# Shaping a helical minibinder against an archease domain

The starting design was a 68-residue minibinder that laid two helices against its target, an archease domain-containing protein from Chloroflexota.

Target sequence: MKNSAPKVFEEVEHTADAALRVYGQNWGDLLANAALGMFSVVADWEDVQPLTERKVSLQAMDGETLLVDWLSELLYLHEMEDVVYISFEILSASPNGLRAIVKGTEKWSPRTAIKAVTFNDLRIEKTPEGYAATIVFDT

Starting design: ERERRRASYRRTQRRFRKFVRGVMEANRGNRRIIERLRAADSRFYSLVWDEKMSYDAAFEALKRQIAA

In silico complex, binder last:
């Protein structure tokens, strides 16, 4: 019996379909908004007060690296502690480093799993309104 | 099992990320090398999830690529 169907499906590794455009009036706002945007992709959470607090301190050689490392560290904490972070208090921020207090909840449900924050086409742009970047996640 | 695999992946990814950042610092100012390192950083996930390499194999393969 001949195969009656051509190849109709290929499991394609198009896993980098989630992308966010983020904005900030300054570096701190850019980083905070990126983090909130990322967790909005990852999860839905209940109307609850933040319960878990973490301090995050990072250094990086440039702003794009800082952005990737910031989001990657938050994903690490999320998966180790089963917490979705929803509040981001930036204590200091520049293209080369940040200090922040992040607060999150254990009361959340999953949406989209992010496998990696990528450098793909990442460029932080200075705009009249501050900063903008497009972040591509591999999901 | 999936969550156990994801936790182990994330720990290995964090270790790889820290390794790459160390090499990037050692090569500050060399834009071509920095771009190669960023490409390698982004490729770690693909080797593990898309090409089904073990975490250690993916780490070592990219480490060799970076050293070349």
């Amino acid at each position: 019996m001949k195969n009656s169907a051509p190849k109709v499906f290929e499991e394609v590794e198009h896993t980098a379909d989630a992308a966010l455009r983020v904005y900030g009036q300054n570096w701190g706002d850019l980083l905070a908004n990126a983090a909130l945007g990322m967790f909005s992709v990852v999860a839905d959470w209940e109307d609850v007060q933040p319960l878990t607090e973490r301090k995050v301190s990072l250094q990086a050689m440039d702003g794009e690296t800082l952005l990737v490392d910031w989001l990657s560290e938050l994903l690490y904490l999320h998966e180790m502690e089963d917490v979705v972070y929803i509040s981001f208090e930036i204590l200091s921020a520049s293209p080369n480093g940040l200090r922040a207090i992040v607060k999150g909840t254990e009361k959340w449900s999953p949406r989209t799993a992010i496998k990696a924050v990528t450098f793909n086409d990442l460029r932080i742009e200075k705009t009249p309104e501050g900063y903008a970047a497009t972040i591509v996640f591999d999901t | 099992e999936r969550e156990r695999r994801r936790a182990s992946y994330r720990r290995t990814q964090r270790r790889f990320r820290k390794f790459v950042r160390g090499v990037m610092e050692a090569n500050r100012g060399n834009r071509r090398i920095i771009e190669r390192l960023r490409a390698a950083d982004s490729r770690f996930y693909s080797l593990v999830w898309d090409e089904k390499m073990s975490y250690d194999a993916a780490f070592e393969a990219l480490k060799r690529q970076i050293a070349a």

The binder's first helix faced an acidic target helix, where binder Arg10, Arg14, Arg17 and Arg21 made salt bridges to a row of target carboxylates: Glu79, Glu73 and Asp69. Binder Met24, Arg28 and Ile34 gathered around target Met61, while the second helix ran past target Asp62 and Phe119 to Lys115 and Asp138.

All structures and outcomes described here were computed by modelling each complex and assessing its interface, and none was measured. Each design was compared with the baseline, the best design up to that point.

## The second helix at target Asp62

The first design combined S8R, R38K and W49L, and its predicted affinity fell sharply. In the baseline, Arg38 had paired with target Asp62, hydrogen-bonded to Thr65 and leaned on Phe119. Binder Trp49 had rested against target Lys115, while binder Ser8 had no steady partner. The variant could not be placed reliably, so no single replacement could be blamed.

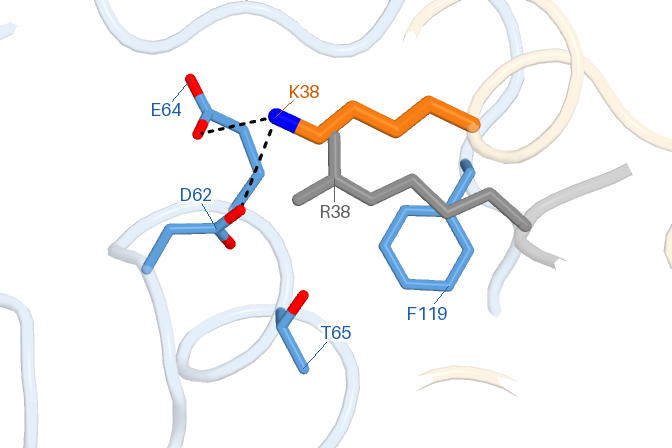
R38K near target Asp62, Thr65 and Phe119, with the old side chain gray, the new one orange and target residues blue. Dashes in these pictures mark polar contacts in a single prediction; some don't hold up in repeat predictions, and the text doesn't count them.

R6I, Y9R and R38Y together ranked far lower, again without a dependable binding geometry. Binder Arg6 had touched target Glu79, and binder Tyr9 had hydrogen-bonded to the backbone of target Lys115. Tyrosine at position 38 could not supply a positive charge for target Asp62, a plausible part of the cost.

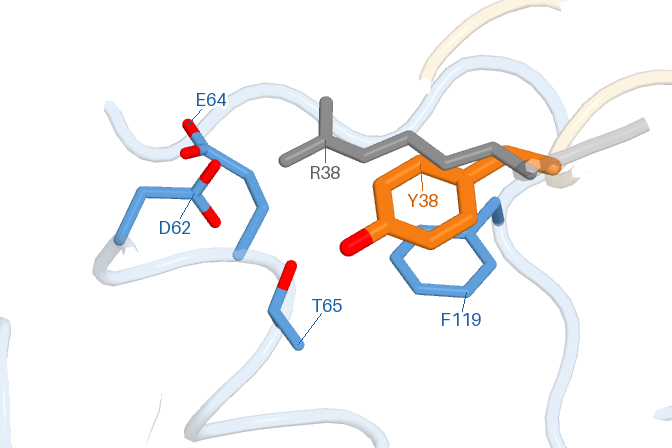
R38Y, laid onto the earlier pose, beside target Asp62, Thr65 and Phe119.

## Along the acidic helix

A7K with R14H was predicted to boost binding, and both were carried forward. Lys7 packed against target Met80, which the short alanine had only grazed. Binder His14 exchanged arginine's salt bridge to target Glu73 for a hydrogen bond and stayed against Tyr76. Either change may have helped, even though binder Glu3 now lay near the like-charged target Asp82.

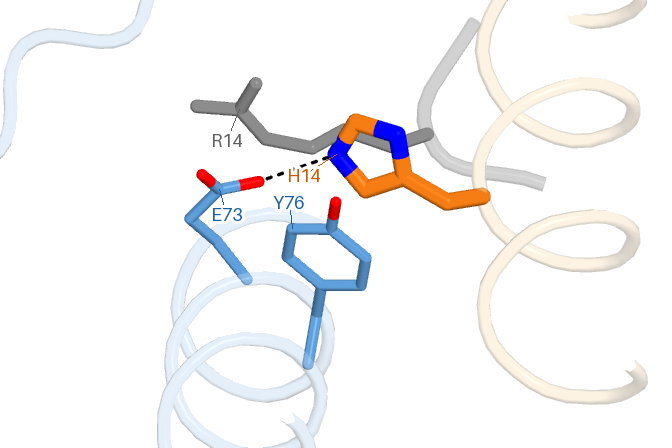
R14H with target Glu73 and Tyr76.

Predicted affinity dropped steeply with R6E and R21V, and no trustworthy pose emerged. Arg21 had stretched across target Thr65 and Phe119 and paired with Asp69; valine had neither that reach nor that charge. Binder Glu6 may also have repelled target Glu79, which the arginine had brushed.

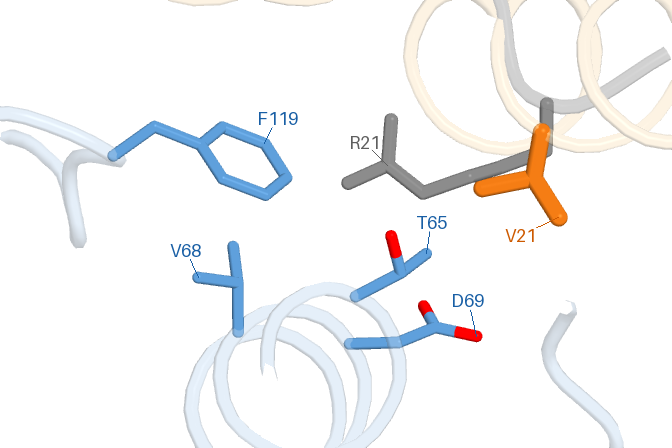
R21V among target Thr65, Val68, Asp69 and Phe119.

A design carrying E3Y, M24N and L47Y ranked much lower, with its placement unresolved. It removed the negative charge near target Asp82, but also swapped the methionine lying against target Met61 for a short polar amide, perhaps sacrificing hydrophobic packing. Binder Leu47 had made no consistent target contact.

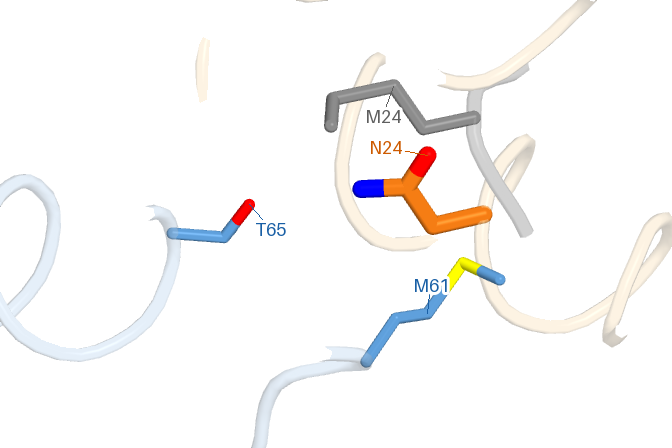
M24N beside target Met61 and Thr65.

R11L and H14F were predicted to diminish binding greatly. Arg11 had lain against target Met80, and binder His14 against target Glu73 and Tyr76. Phenylalanine kept a ring but could not hydrogen-bond to the glutamate. Without a reliable model of the complex, that explanation remained tentative.

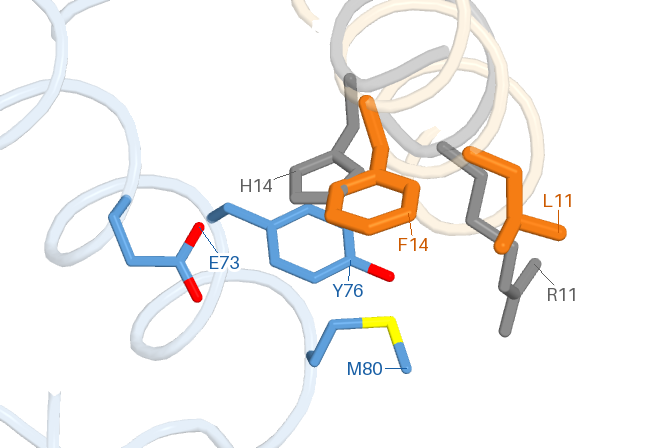
H14F and R11L with target Glu73, Tyr76 and Met80.

## Around target Ala116 and Phe119

Y45N alone raised predicted affinity and joined the baseline. The tyrosine had packed against target Lys115, whereas asparagine settled against the neighbouring Ala116. The gain belonged to this one replacement, suggesting that a small polar side chain fitted this target strand better than a bulky ring.

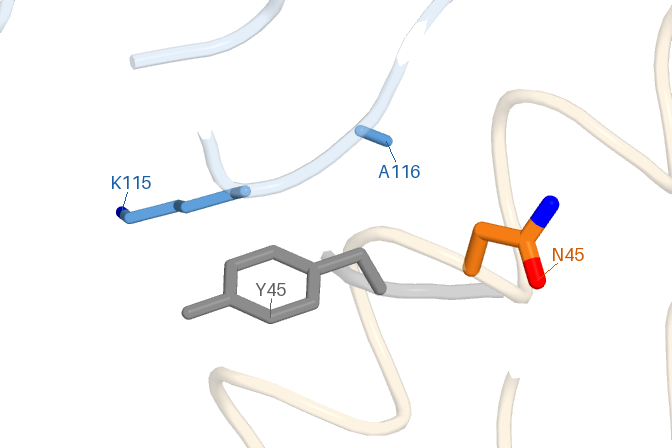
Y45N next to target Lys115 and Ala116.

With K18R, R38Q and D41H, the design ranked far lower and found no convincing pose. Neutral glutamine could not preserve the salt bridge from Arg38 to target Asp62, and histidine altered a side chain that had rested on target Phe119. Binder Lys18 had only skimmed target Glu73. The lost charge pair was one possible cause.

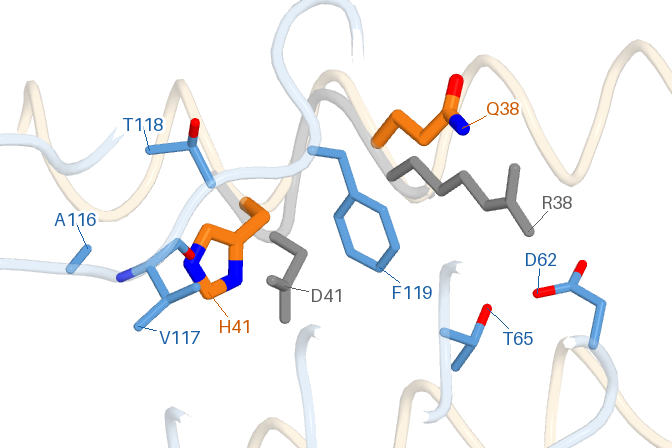
R38Q and D41H, laid onto the earlier pose, near target Asp62, Thr65 and Phe119.

R10A, R38K and S42D ranked higher, and all three were kept. Lys38 retained the salt bridge to target Asp62 and the packing on Phe119, though not the hydrogen bond to Thr65. Where binder Ser42 had made only glancing contact, Asp42 packed against target Thr118 and Phe119 and hydrogen-bonded to the backbone of Phe119 and Asn120. Binder Ala10 still touched target Glu79 but gave up arginine's salt bridge and its backbone bonds to target Ile114 and Lys115. A carboxylate suits the exposed backbone amides of a loop, so Asp42 may have outweighed those losses.

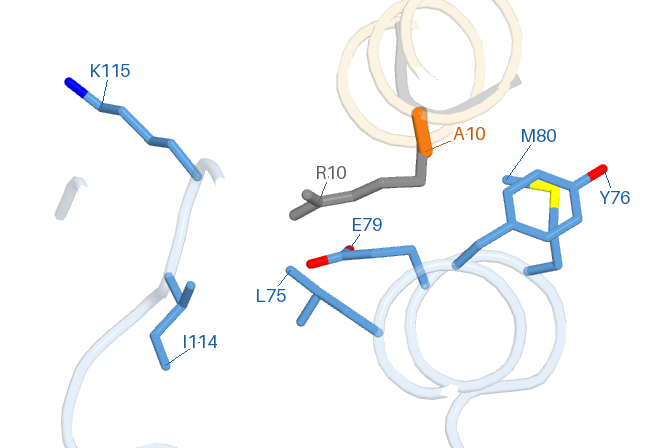
R10A with target Tyr76, Glu79, Met80, Ile114 and Lys115.

## Target Met61 and the central salt bridges

Combining E3Y, R11Y and M24V lowered predicted affinity greatly and left the pose uncertain. Binder Arg11 and Met24 had packed against target Met80 and Met61, respectively. Less flexible side chains may have fitted those methionines poorly, whatever was gained by removing the charge near target Asp82.

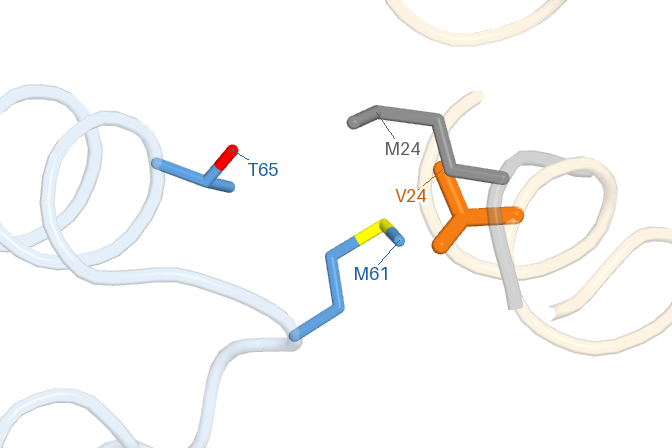
M24V, laid onto the earlier pose, by target Met61 and Thr65.

R17N, R28D and I34V were predicted to weaken binding severely. Asp28 and Val34 both still reached target Met61. Binder Asn17, however, lost arginine's packing on target Ser72 and its salt bridge to Glu73, making the shortened, uncharged side chain the likeliest cause.

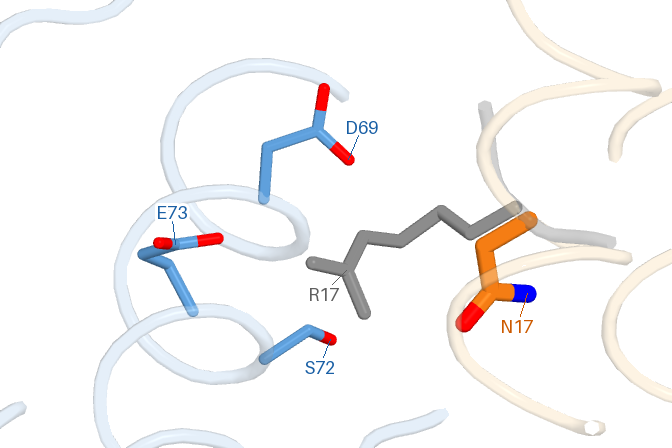
R17N facing target Asp69, Ser72 and Glu73.

The design with Y9Q, R17T and R21W ranked much lower. Trp21 added contact with target Val68 but replaced the salt bridge to Asp69 with a hydrogen bond. Binder Gln9 and Thr17 had no steady partners, and binder Gln13 lost its backbone bond to target Lys115. New contacts, including a salt bridge from binder Lys18 to target Asp69, apparently could not make up for the two central arginines.

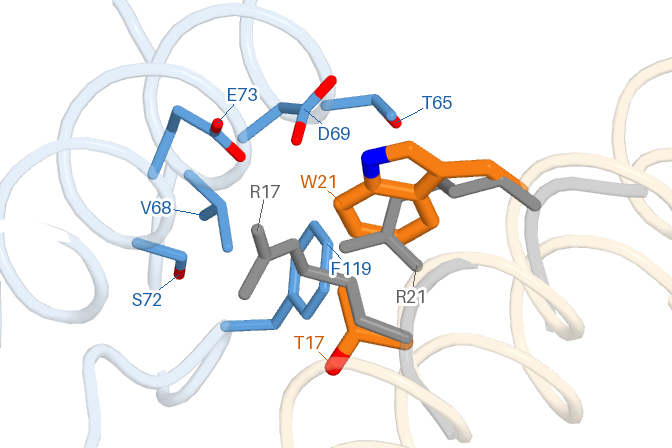
R21W and R17T with target Val68, Asp69, Ser72 and Glu73.

## The flanks at target Lys115 and Met61

Predicted affinity fell a long way with H14R and W49F. His14 had engaged target Glu73 and Tyr76, and binder Trp49 had covered target Lys115. The variant had no reliable pose, although Arg14 had bound in the starting model, so the smaller ring at position 49 or the changed surroundings may have mattered.

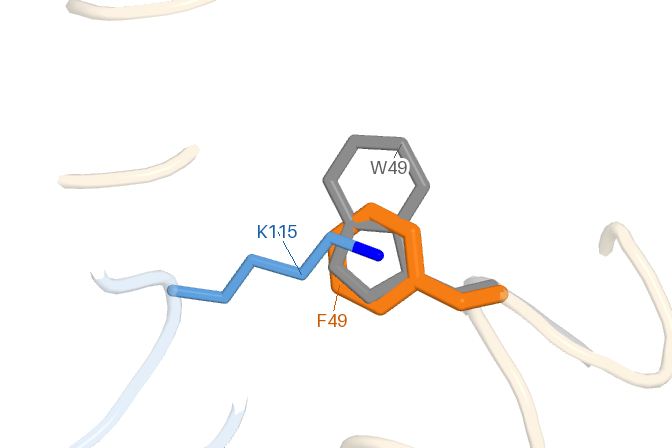
W49F, laid onto the earlier pose, against target Lys115.

E25Q, K38R and W49A ranked far below the baseline. Arg38 regained its hydrogen bond to target Thr65, and binder Gln25 brushed target Met61 as glutamate had. But binder Ala49 no longer reached target Lys115, the pose shifted, and binder Met24 came away from target Met61. Position 49 seemed to need some bulk.

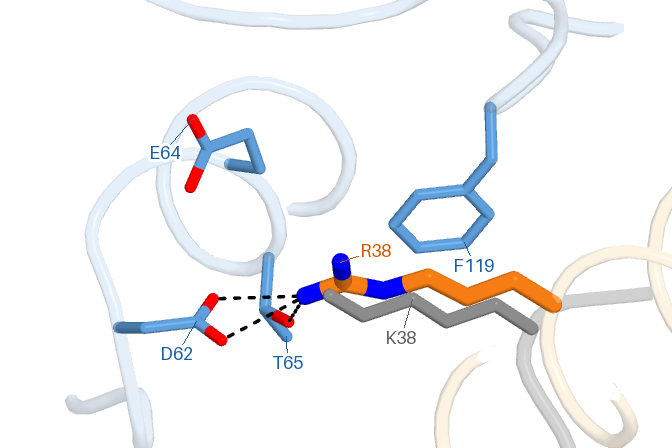
K38R with target Asp62, Thr65 and Phe119.

On its own, E25A was predicted to diminish binding. Only a faint contact with target Met61 disappeared, so the contacts did not really explain the decline.

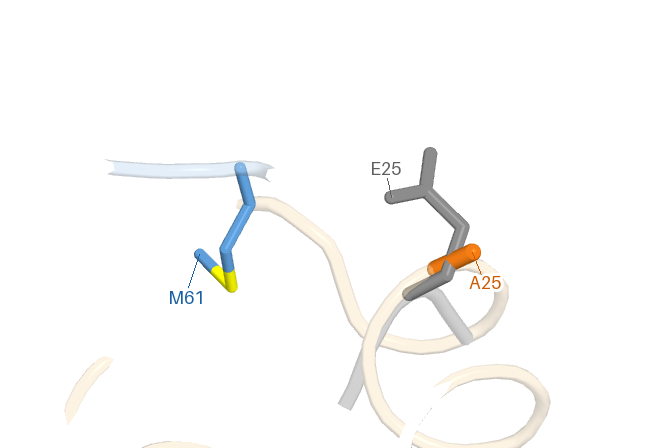
E25A near target Met61.

R21I, E25R and N45F brought a large fall in predicted affinity. Ile21 still lay against target Thr65 and Asp69 but lost the salt bridge and the contact with Phe119. Binder Arg17 also left target Glu73 for Val68 and the backbone of Val117. Little appeared to offset these broken charge pairs: binder Arg25 only grazed target Gln59 and Met61, and binder Phe45 made no lasting contact.

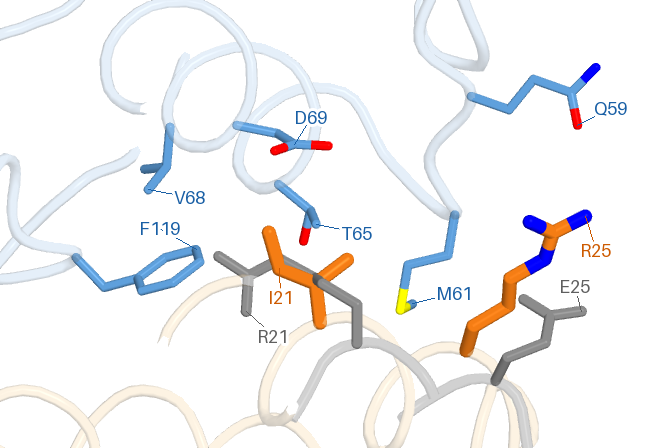
R21I and E25R with target Gln59, Met61, Thr65 and Asp69.

S8R, Y9E and W49L were predicted to boost binding greatly and became part of the baseline. Leu49 packed against both target Lys115 and Asp138, where tryptophan had met only the lysine, perhaps because the compact, branched side chain fitted more closely. Binder Arg8 and Glu9 made no steady target contacts, and binder Ile34 left target Met61, so the contacts explained the gain only partly. Notably, S8R, R38K and W49L, the set that had fared so badly in the first design, were now all present. Their effect evidently depended on the surrounding sequence.

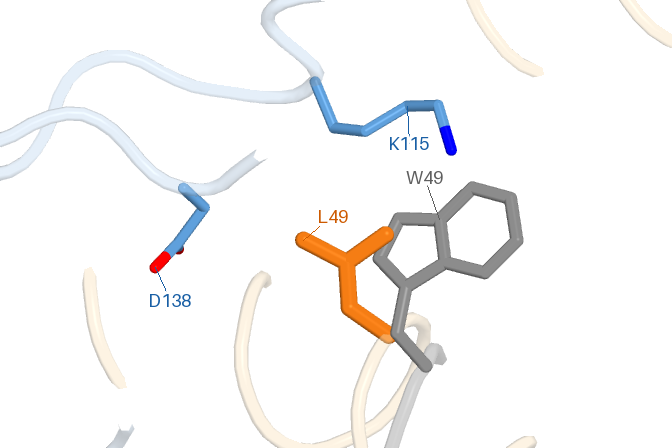
W49L with target Lys115 and Asp138, the old binder laid onto the new pose.

R21L with D50K ranked lower. Leu21 touched target Asp69 but could not pair with its charge, and binder position 50 had no regular partner before or after. Salt bridges from binder Arg17 to target Glu73 and from binder Lys38 to target Asp62 also vanished, suggesting that Arg21 had helped hold the wider interface in register.

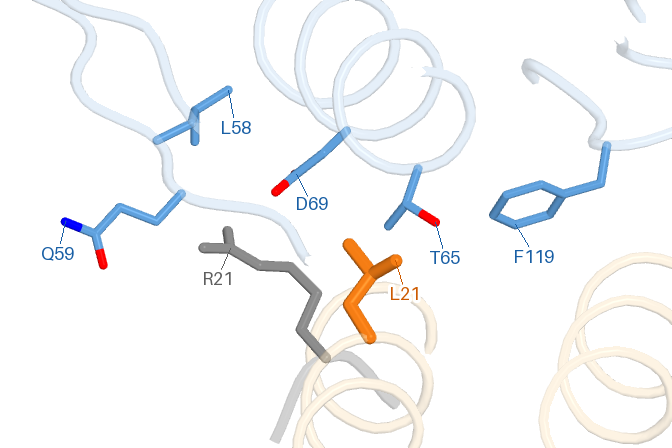
R21L near target Thr65, Asp69 and Phe119.

## The interface as a whole

The best design was the one formed by adding S8R, Y9E and W49L to the retained A7K, R14H, Y45N, R10A, R38K and S42D. It ranked far higher than the start, and its interface was predicted with confidence.

Final design: ERERRRKREARTQHRFRKFVRGVMEANRGNRRIIERLKAADDRFNSLVLDEKMSYDAAFEALKRQIAA

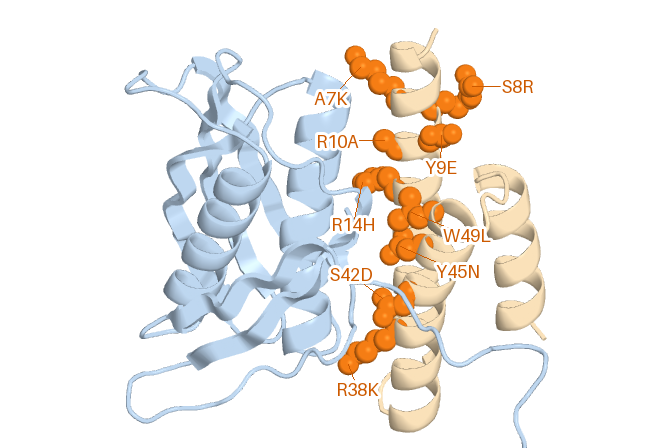
The final complex, with the target pale blue, the binder pale orange and side chains that differ from the start as orange spheres.

The predictions favored positive side chains opposite the target's acids: binder Arg21 at target Asp69, binder Arg17 and Lys18 at target Glu73, binder Arg6 at target Glu79 and Asp82, and binder Lys38 at target Asp62. Histidine at binder position 14 offered both a hydrogen bond to target Glu73 and packing on Tyr76, while the long side chains of binder Lys7 and Arg11 covered target Met80.

On the binder's second helix, they favored aspartate at 42 for the backbone of target Phe119 and Asn120, a small polar residue at 45 against target Ala116, and leucine at 49 against target Lys115 and Asp138.

They disfavored designs that removed the positive charge at binder positions 17, 21 or 38, replaced binder Met24 or Glu25, or cut position 49 down to alanine. Only Y45N and E25A were tried alone, so the other preferences remained inferences from combined replacements.